Q: What is the target?

A: It is a PTS EIIB type-2 domain-containing protein from Bacillota, possibly just one domain of the full protein.

Q: The target sequence is MAGKLKLLVCCGNGAGTSMMIKLNVEKVTKKMGLGIQEIRHCAVSEGKSAAGQYDIVLCSKNFVSMFADAEKRGTKIVGLKNVMSAKEIEEGLAAAINK

The starting design, a 79-residue minibinder, is PRSDLYSDRELEAIFRRFDRRLDVAARRGPRAARRLLREFLRFPAGFDYDALPRRIIRQILDLTDEMHDRLEAAERAAQ

Predicted starting complex, target first:
Amino acid sequence: MAGKLKLLVCCGNGAGTSMMIKLNVEKVTKKMGLGIQEIRHCAVSEGKSAAGQYDIVLCSKNFVSMFADAEKRGTKIVGLKNVMSAKEIEEGLAAAINK
Amino acid sequence: PRSDLYSDRELEAIFRRFDRRLDVAARRGPRAARRLLREFLRFPAGFDYDALPRRIIRQILDLTDEMHDRLEAAERAAQ
């Protein structure tokens, strides 16, 4: 199986919320049976510079435009309306993987 | 946790209890403080956020950031 996924989580205003959202993402990816190489969490500003190193970025929909350069280079950007929604996370990851 | 069973006051009491435990764990060292915070983060991650009112979600996230700030302070104090 080629490609374990590298995920970047930068959905929160603070590092604590990003860490908690990362824990929720871990739960969802386990449910989906995804091969995961790394799930990193960080602030949005740090994530902007790191995003190109990742397969998928999960962020609040308000921050999606900050990742436009990484998206042009192939990184998939998942914008979340409810950053804690397991349903939105699962749907967003499924869409990103299938494209 | 059952998300429909907690009021704002109950959530704050739970977070305050973890905050007091963090002070004790910090005296033991930064690994103990981090372990307690990771235990704490599993509690709010267990809520069904698709069912929670937006105000409750915001309060949980704000309290989580406050606890993360306390972890960072505890780690610096243990150096």
């Amino acid at each position: 199986m080629a490609g374990k996924l590298k995920l970047l989580v930068c959905c929160g205003n603070g590092a604590g919320t990003s860490m908690m959202i990362k824990l929720n993402v871990e739960k969802v990816t386990k449910k989906m049976g995804l091969g995961i190489q790394e799930i990193r969490h960080c602030a949005v500003s740090e994530g902007k510079s790191a995003a190109g190193q990742y397969d998928i970025v999960l962020c609040s929909k308000n921050f999606v435009s900050m990742f436009a350069d990484a998206e042009k280079r192939g990184t998939k950007i998942v914008g979340l309306k409810n950053v804690m929604s397991a349903k939105e996370i699962e749907e967003g990851l499924a869409a990103a993987i299938n494209k | 946790p059952r998300s429909d069973l907690y009021s704002d006051r109950e959530l704050e009491a739970i977070f305050r209890r973890f905050d007091r435990r963090l002070d004790v764990a910090a005296r033991r060292g930064p690994r103990a403080a981090r372990r307690l915070l990771r235990e704490f983060l599993r509690f709010p991650a267990g809520f069904d956020y698709d069912a929670l009112p937006r105000r409750i979600i915001r309060q949980i996230l704000d309290l989580t950031d406050e606890m993360h700030d306390r972890l960072e302070a505890a780690e610096r104090a243990a150096q």

Where is the site?

A: It spans the target's helical residues A15, G16, T17, M19, M20, L23, N24, K27, A86 and K87, and its loop residues G14, K81, N82, M84 and S85. All structures and binding changes here are computed, and none has been confirmed by measurement.

Q: What happens with T64V and H68E, both in the binder's helix 3?

A: Predicted affinity is lower than for the start, which remains the running best. The changes remove a hydroxyl and add a negative charge, but neither design has a reliable placement on the target, so contacts cannot explain the drop.

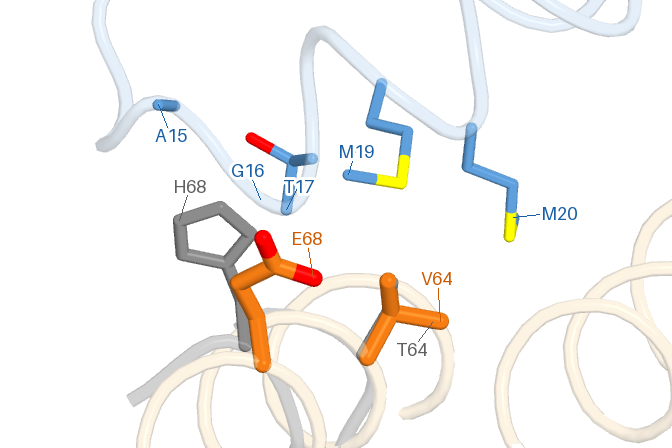
H68E and T64V near target A15, G16, T17, M19 and M20, with old side chains gray, new ones orange and target residues blue. Here and below, any dashes link polar atoms that lie close in one sampled model; only those that persist from model to model count as bonds in the text.

Q: And H68E paired with A45L, in helix 2?

A: Computed binding goes up sharply, and this mutant becomes the running best. A defined interface appears: L45 rests against the target's M20, L23 and N24, its backbone hydrogen-bonds to target K27, and E68 lies against target A15 and G16. Both mutants so far contain H68E, which suggests that leucine matters, perhaps by reaching a hydrophobic patch that alanine cannot.

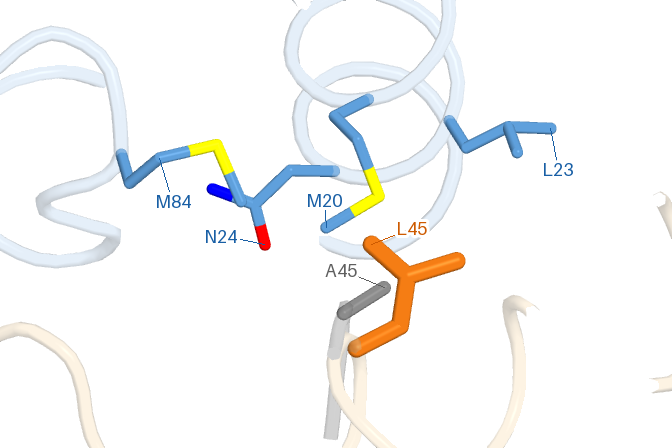
A45L beside target M20, L23, N24 and M84.

Q: What about Y49W, in a binder loop, with L61V in helix 3?

A: The mutant is a far poorer predicted binder and has no dependable pose. Y49 touches the target's M84 and makes a backbone hydrogen bond to its N82, while L61 covers target T17, M20 and M84. Tryptophan may be too bulky, or valine too short to span that surface.

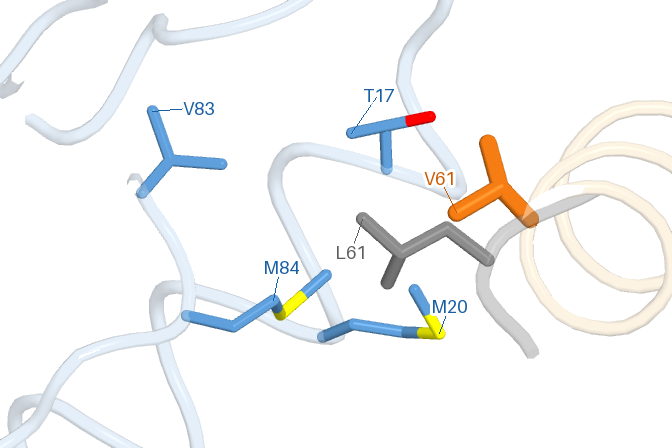
L61V beside target T17, M20, V83 and M84.

Q: How do D50G, in the same loop, and T64M fare?

A: They score far below the running best, and the placement becomes uncertain. D50 hydrogen-bonds to the target's S85 and the backbone of its K87, which glycine has no side chain to do. Methionine may also crowd the spot where T64 meets target G16 and M20.

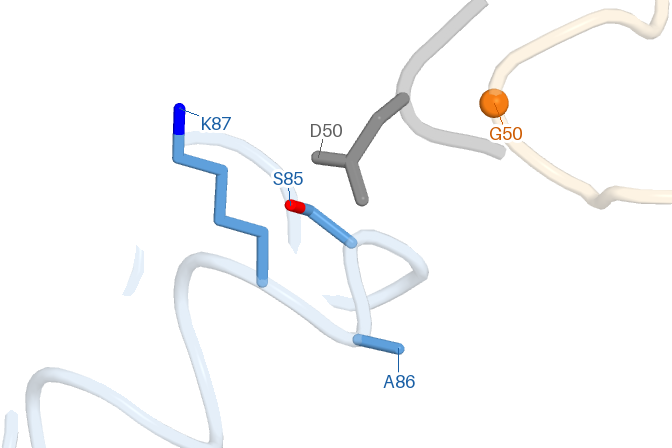
D50G beside target S85, A86 and K87.

Q: What do L41F, in helix 2, and T64I do?

A: Predicted affinity is much lower, with no clear binding mode. L41 lies on the target's M19, M20 and L23, and T64 also meets M20. Both replacements are hydrophobic but larger, so shape may be the problem at either position.

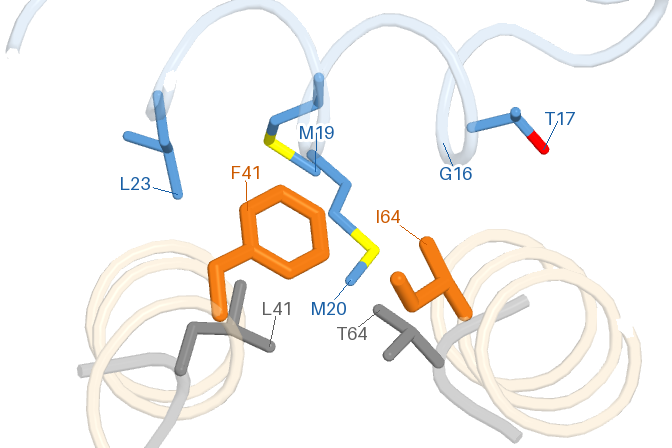
L41F and T64I with target G16, T17, M19, M20 and L23.

Q: And R34V, in helix 2, with E68L?

A: This mutant is predicted to bind far more weakly and loses its defined position. R34 has no lasting contact with the target, whereas E68 touches its A15 and G16. That partly exposed edge may prefer a polar residue, though valine, a poor helix former, could also unsettle helix 2.

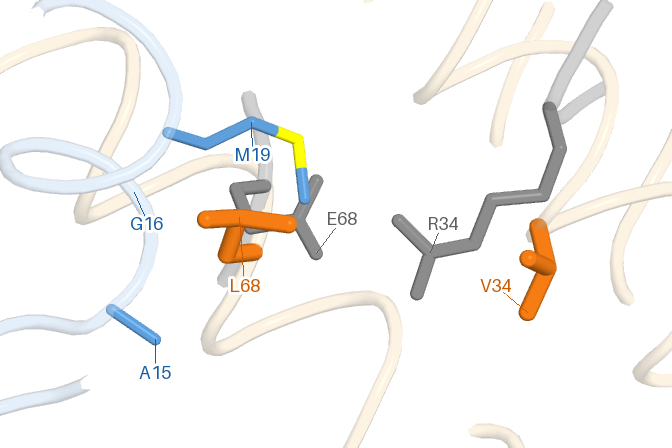
E68L and R34V, with target A15, G16 and M19.

Q: What comes of L45I, T64V and D65Q together?

A: Computed binding goes down steeply, and no pose is trustworthy. Binder D65, in helix 3, nestles against target G14, G16 and T17, hydrogen-bonding to T17 and to the backbone of G16 and T17. A carboxylate suits the exposed backbone NH groups at the start of a helix, and the longer, neutral glutamine probably suits them less. Isoleucine also reshapes the contact with target M20 and L23, so the cause stays open.

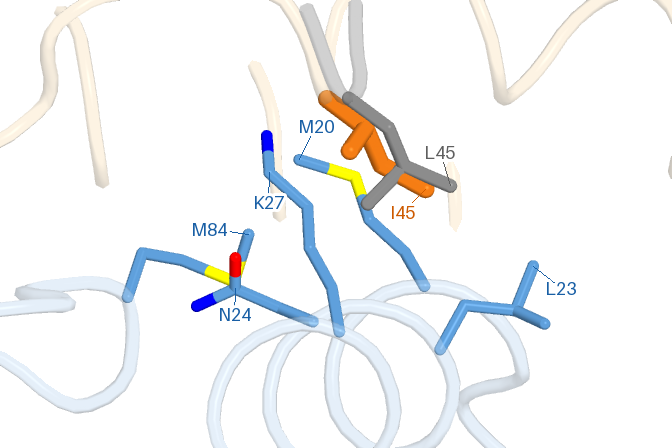
L45I beside target M20, L23, N24, K27 and M84.

Q: How about R34K with I57F, in helix 3?

A: The pair scores well below the running best, leaving the docking unresolved. Lysine keeps the charge at a position away from the interface. The likelier cause is phenylalanine, whose rigid ring may not fit where I57 touches the target's M84.

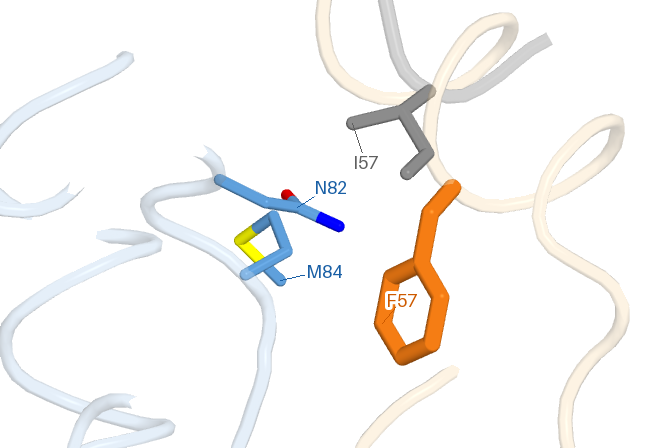
I57F beside target N82 and M84.

Q: And L45V with E72D, in helix 3?

A: Predicted affinity is far lower, and the complex is no longer well defined. Both side chains get shorter. E72 only grazes the target's A15, while L45 reaches its M20, L23 and N24, so lost reach at binder position 45 is the more plausible explanation.

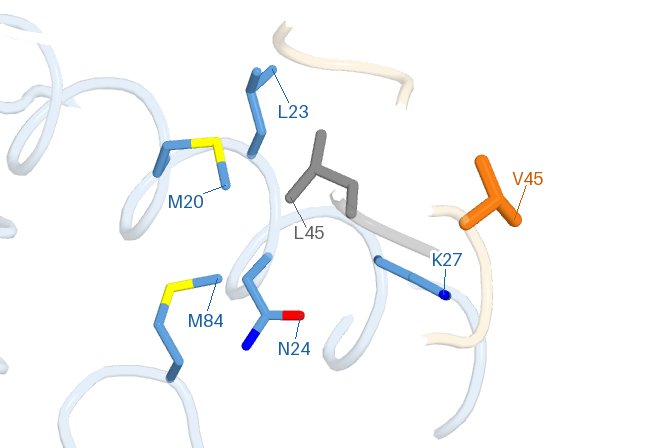
L45V, laid onto the earlier design's pose, with target M20, L23, N24, K27 and M84.

Q: What happens with D19A in helix 1 and E75R in helix 3?

A: The mutant is a better predicted binder and takes over as the running best. Neither position keeps contact with the target before or after, so contacts do not explain the gain. Alanine favors helices more than aspartate does, and the net charge becomes more positive; either might help indirectly.

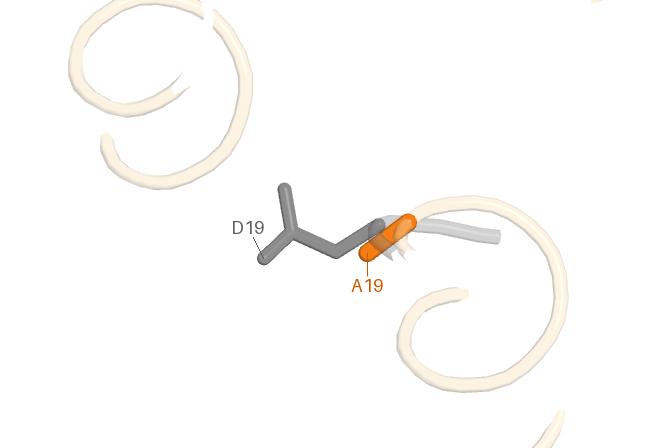
D19A, with no target residue close enough to be drawn.

Q: What about L41M and P44A, both in helix 2, along with T64V?

A: Computed binding goes up, and all three are carried forward in the running best. M41 keeps leucine's contacts with target M19 and M20, and V64 keeps threonine's with G16 and M20, now without a hydroxyl. A44 only brushes target M20, which proline pressed against. Elsewhere, the backbone of binder L61 gains a hydrogen bond to target T17, while L45 leaves target N24 and I57 leaves target M84.

Replacing proline may let helix 2 settle differently, but no single change can be credited. T64V also appears in two poorer mutants, so its value may depend on its partners.

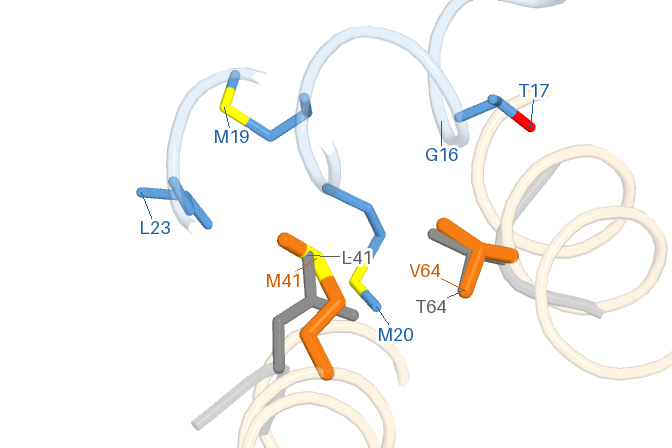
L41M and T64V with target G16, T17, M19, M20 and L23.

Q: How do Y49Q and R54E, in helix 3, compare?

A: They are predicted to bind much more weakly. Q49 still touches the target's M84, but the backbone hydrogen bond to its N82 disappears, as does the one from binder L61 to target T17. R54 sits near the target's similarly charged K81, yet glutamate forms no lasting contact in its place. The tyrosine ring may help hold the loop in position.

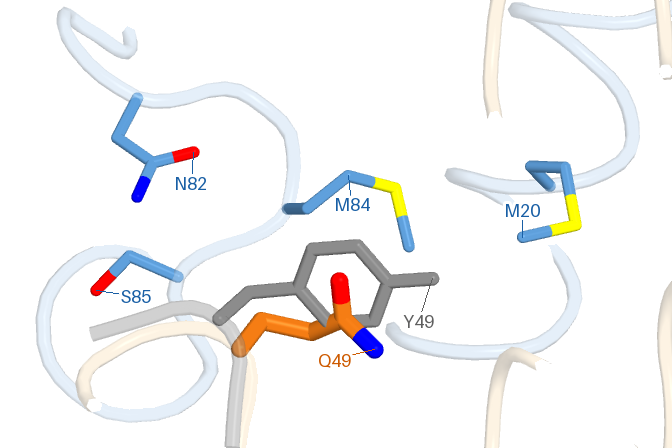
Y49Q beside target M20, N82, M84 and S85.

Q: And M41I, L61T and V64Q?

A: Predicted affinity is far lower, without a credible pose. All three original residues touch the target's M20. Threonine and glutamine bring polar groups to that greasy surface, and isoleucine is less adaptable than methionine, so any of them could disturb the packing.

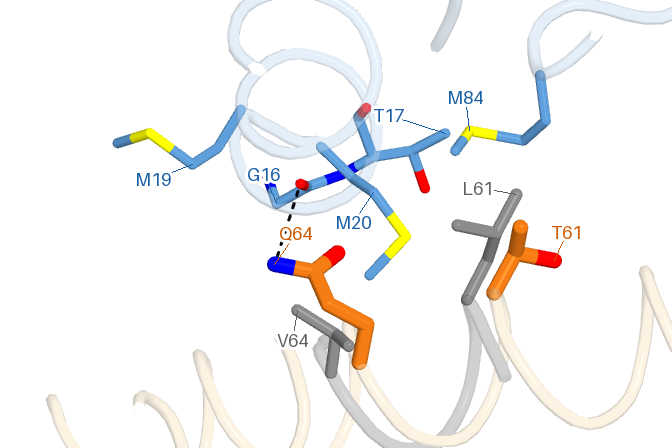
V64Q and L61T with target G16, T17, M19, M20 and M84.

Q: What do P1S, at the binder's N-terminus, and L37M, in helix 2, do?

A: Computed binding stays about level, and the running best is kept. Position 1 stays clear of the target. M37 reaches the target's M19, which leucine does not steadily touch, but the added contact brings no evident gain.

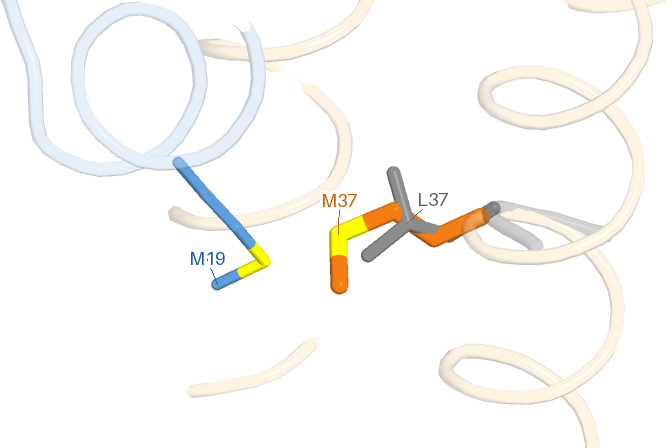
L37M beside target M19.

Q: What about R54V with E68Q?

A: The mutant scores about the same as the running best and does not replace it. Valine removes the positive charge near target K81, and Q68 lies against target A15 and G16 just as glutamate does. Unless the effects cancel, neither charge seems to matter much.

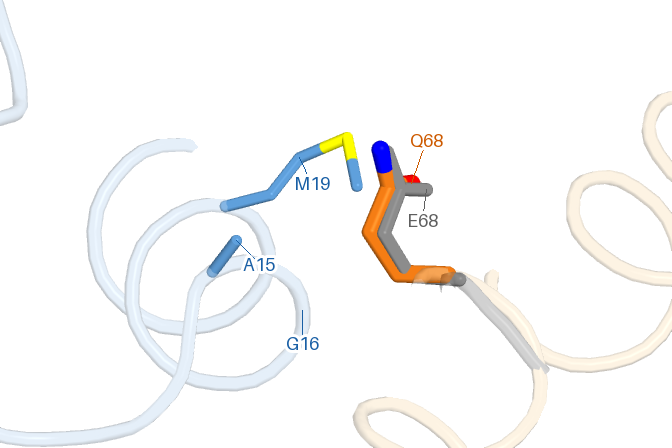
E68Q beside target A15, G16 and M19.

Q: And A44I with D50S?

A: This is a much poorer predicted binder, whose position on the target is unclear. Serine is probably too short to reproduce aspartate's hydrogen bonds to target S85 and the K87 backbone. Isoleucine also adds branched bulk where A44 only skims target M20.

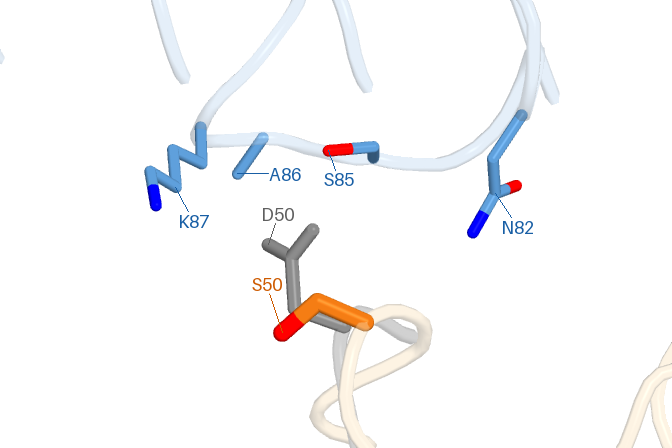
D50S, laid onto the earlier design's pose, with target N82, S85, A86 and K87.

Q: How do Y49R, D50N and R54Q fare?

A: Computed binding goes down heavily, and no reliable pose remains. Arginine replaces the ring on target M84 with a charged chain, and asparagine removes the negative charge beside target S85 and K87. Since the mutant with valine at binder position 54 holds level, the loop changes are the stronger suspects.

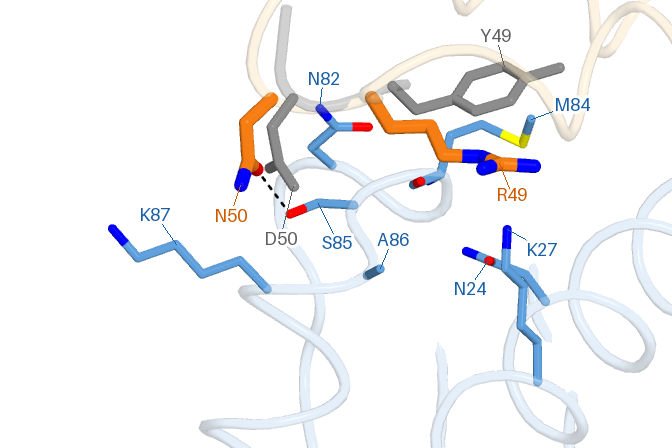
Y49R and D50N with target N24, K27, N82, M84, S85, A86 and K87.

Q: What comes of R54K with L61V?

A: The mutant is predicted to bind far more weakly, and its placement is uncertain. Lysine preserves the charge near target K81, whereas valine shortens the side chain bridging target T17, M20 and M84. Both mutants with L61V fall sharply, suggesting that leucine's reach is needed.

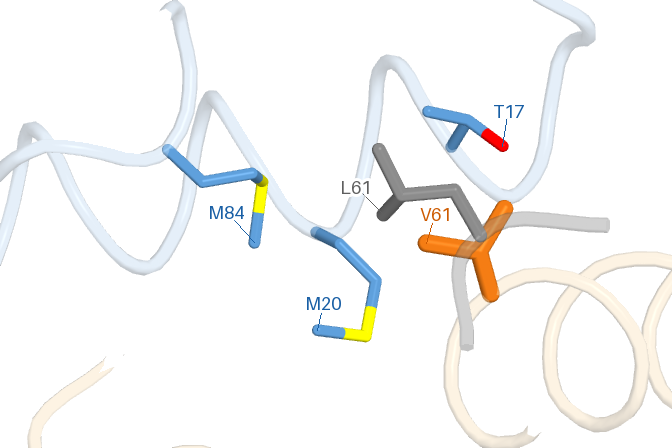
L61V beside target T17, M20 and M84.

Q: And L45D with D65S?

A: They score far below the running best, with no settled binding mode. Aspartate puts a charge where L45 covers target M20 and L23. Serine removes the carboxylate that hydrogen-bonds to target G16 and T17. Either could account for the loss.

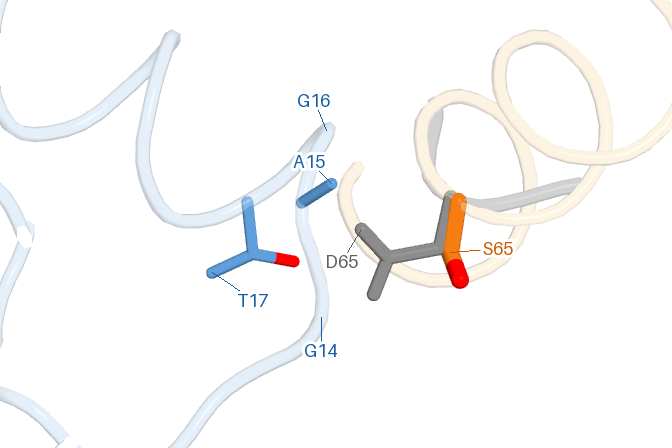
D65S, laid onto the earlier design's pose, with target G14, A15, G16 and T17.

Q: Which design is best overall?

A: The one carrying D19A, L41M, P44A, A45L, T64V, H68E and E75R. Its predicted affinity is far higher than the start's, and its modelled interface is well defined.

Its sequence is PRSDLYSDRELEAIFRRFARRLDVAARRGPRAARRLLREFMRFALGFDYDALPRRIIRQILDLVDEMEDRLEAARRAAQ

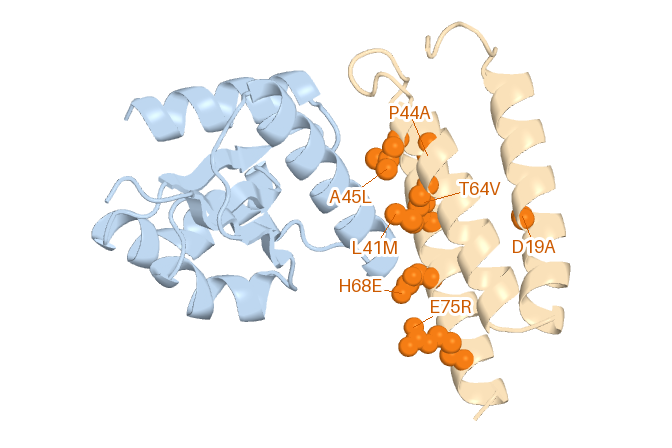
The whole final complex, target pale blue and binder pale orange, with side chains that differ from the start as orange spheres.

Q: What does this target want from a binder?

A: The predictions favor a closely fitted hydrophobic patch around the target's M20: leucine at binder positions 45 and 61, methionine or leucine at 41, and a compact valine or threonine at 64. Binder Y49 extends that patch over target M84. Aspartates supply the flanking hydrogen bonds, D50 to target S85 and the K87 backbone, and D65 to target G16 and T17. Binder position 68 accepts glutamate or glutamine, while the charge at 54 appears dispensable.

Because the changes come in groups, these preferences are inferences. They argue against shortening the two leucines, adding bulk at 57 or 64, putting charges or polar amides on the hydrophobic patch, and replacing Y49, D50 or D65, even with similar residues.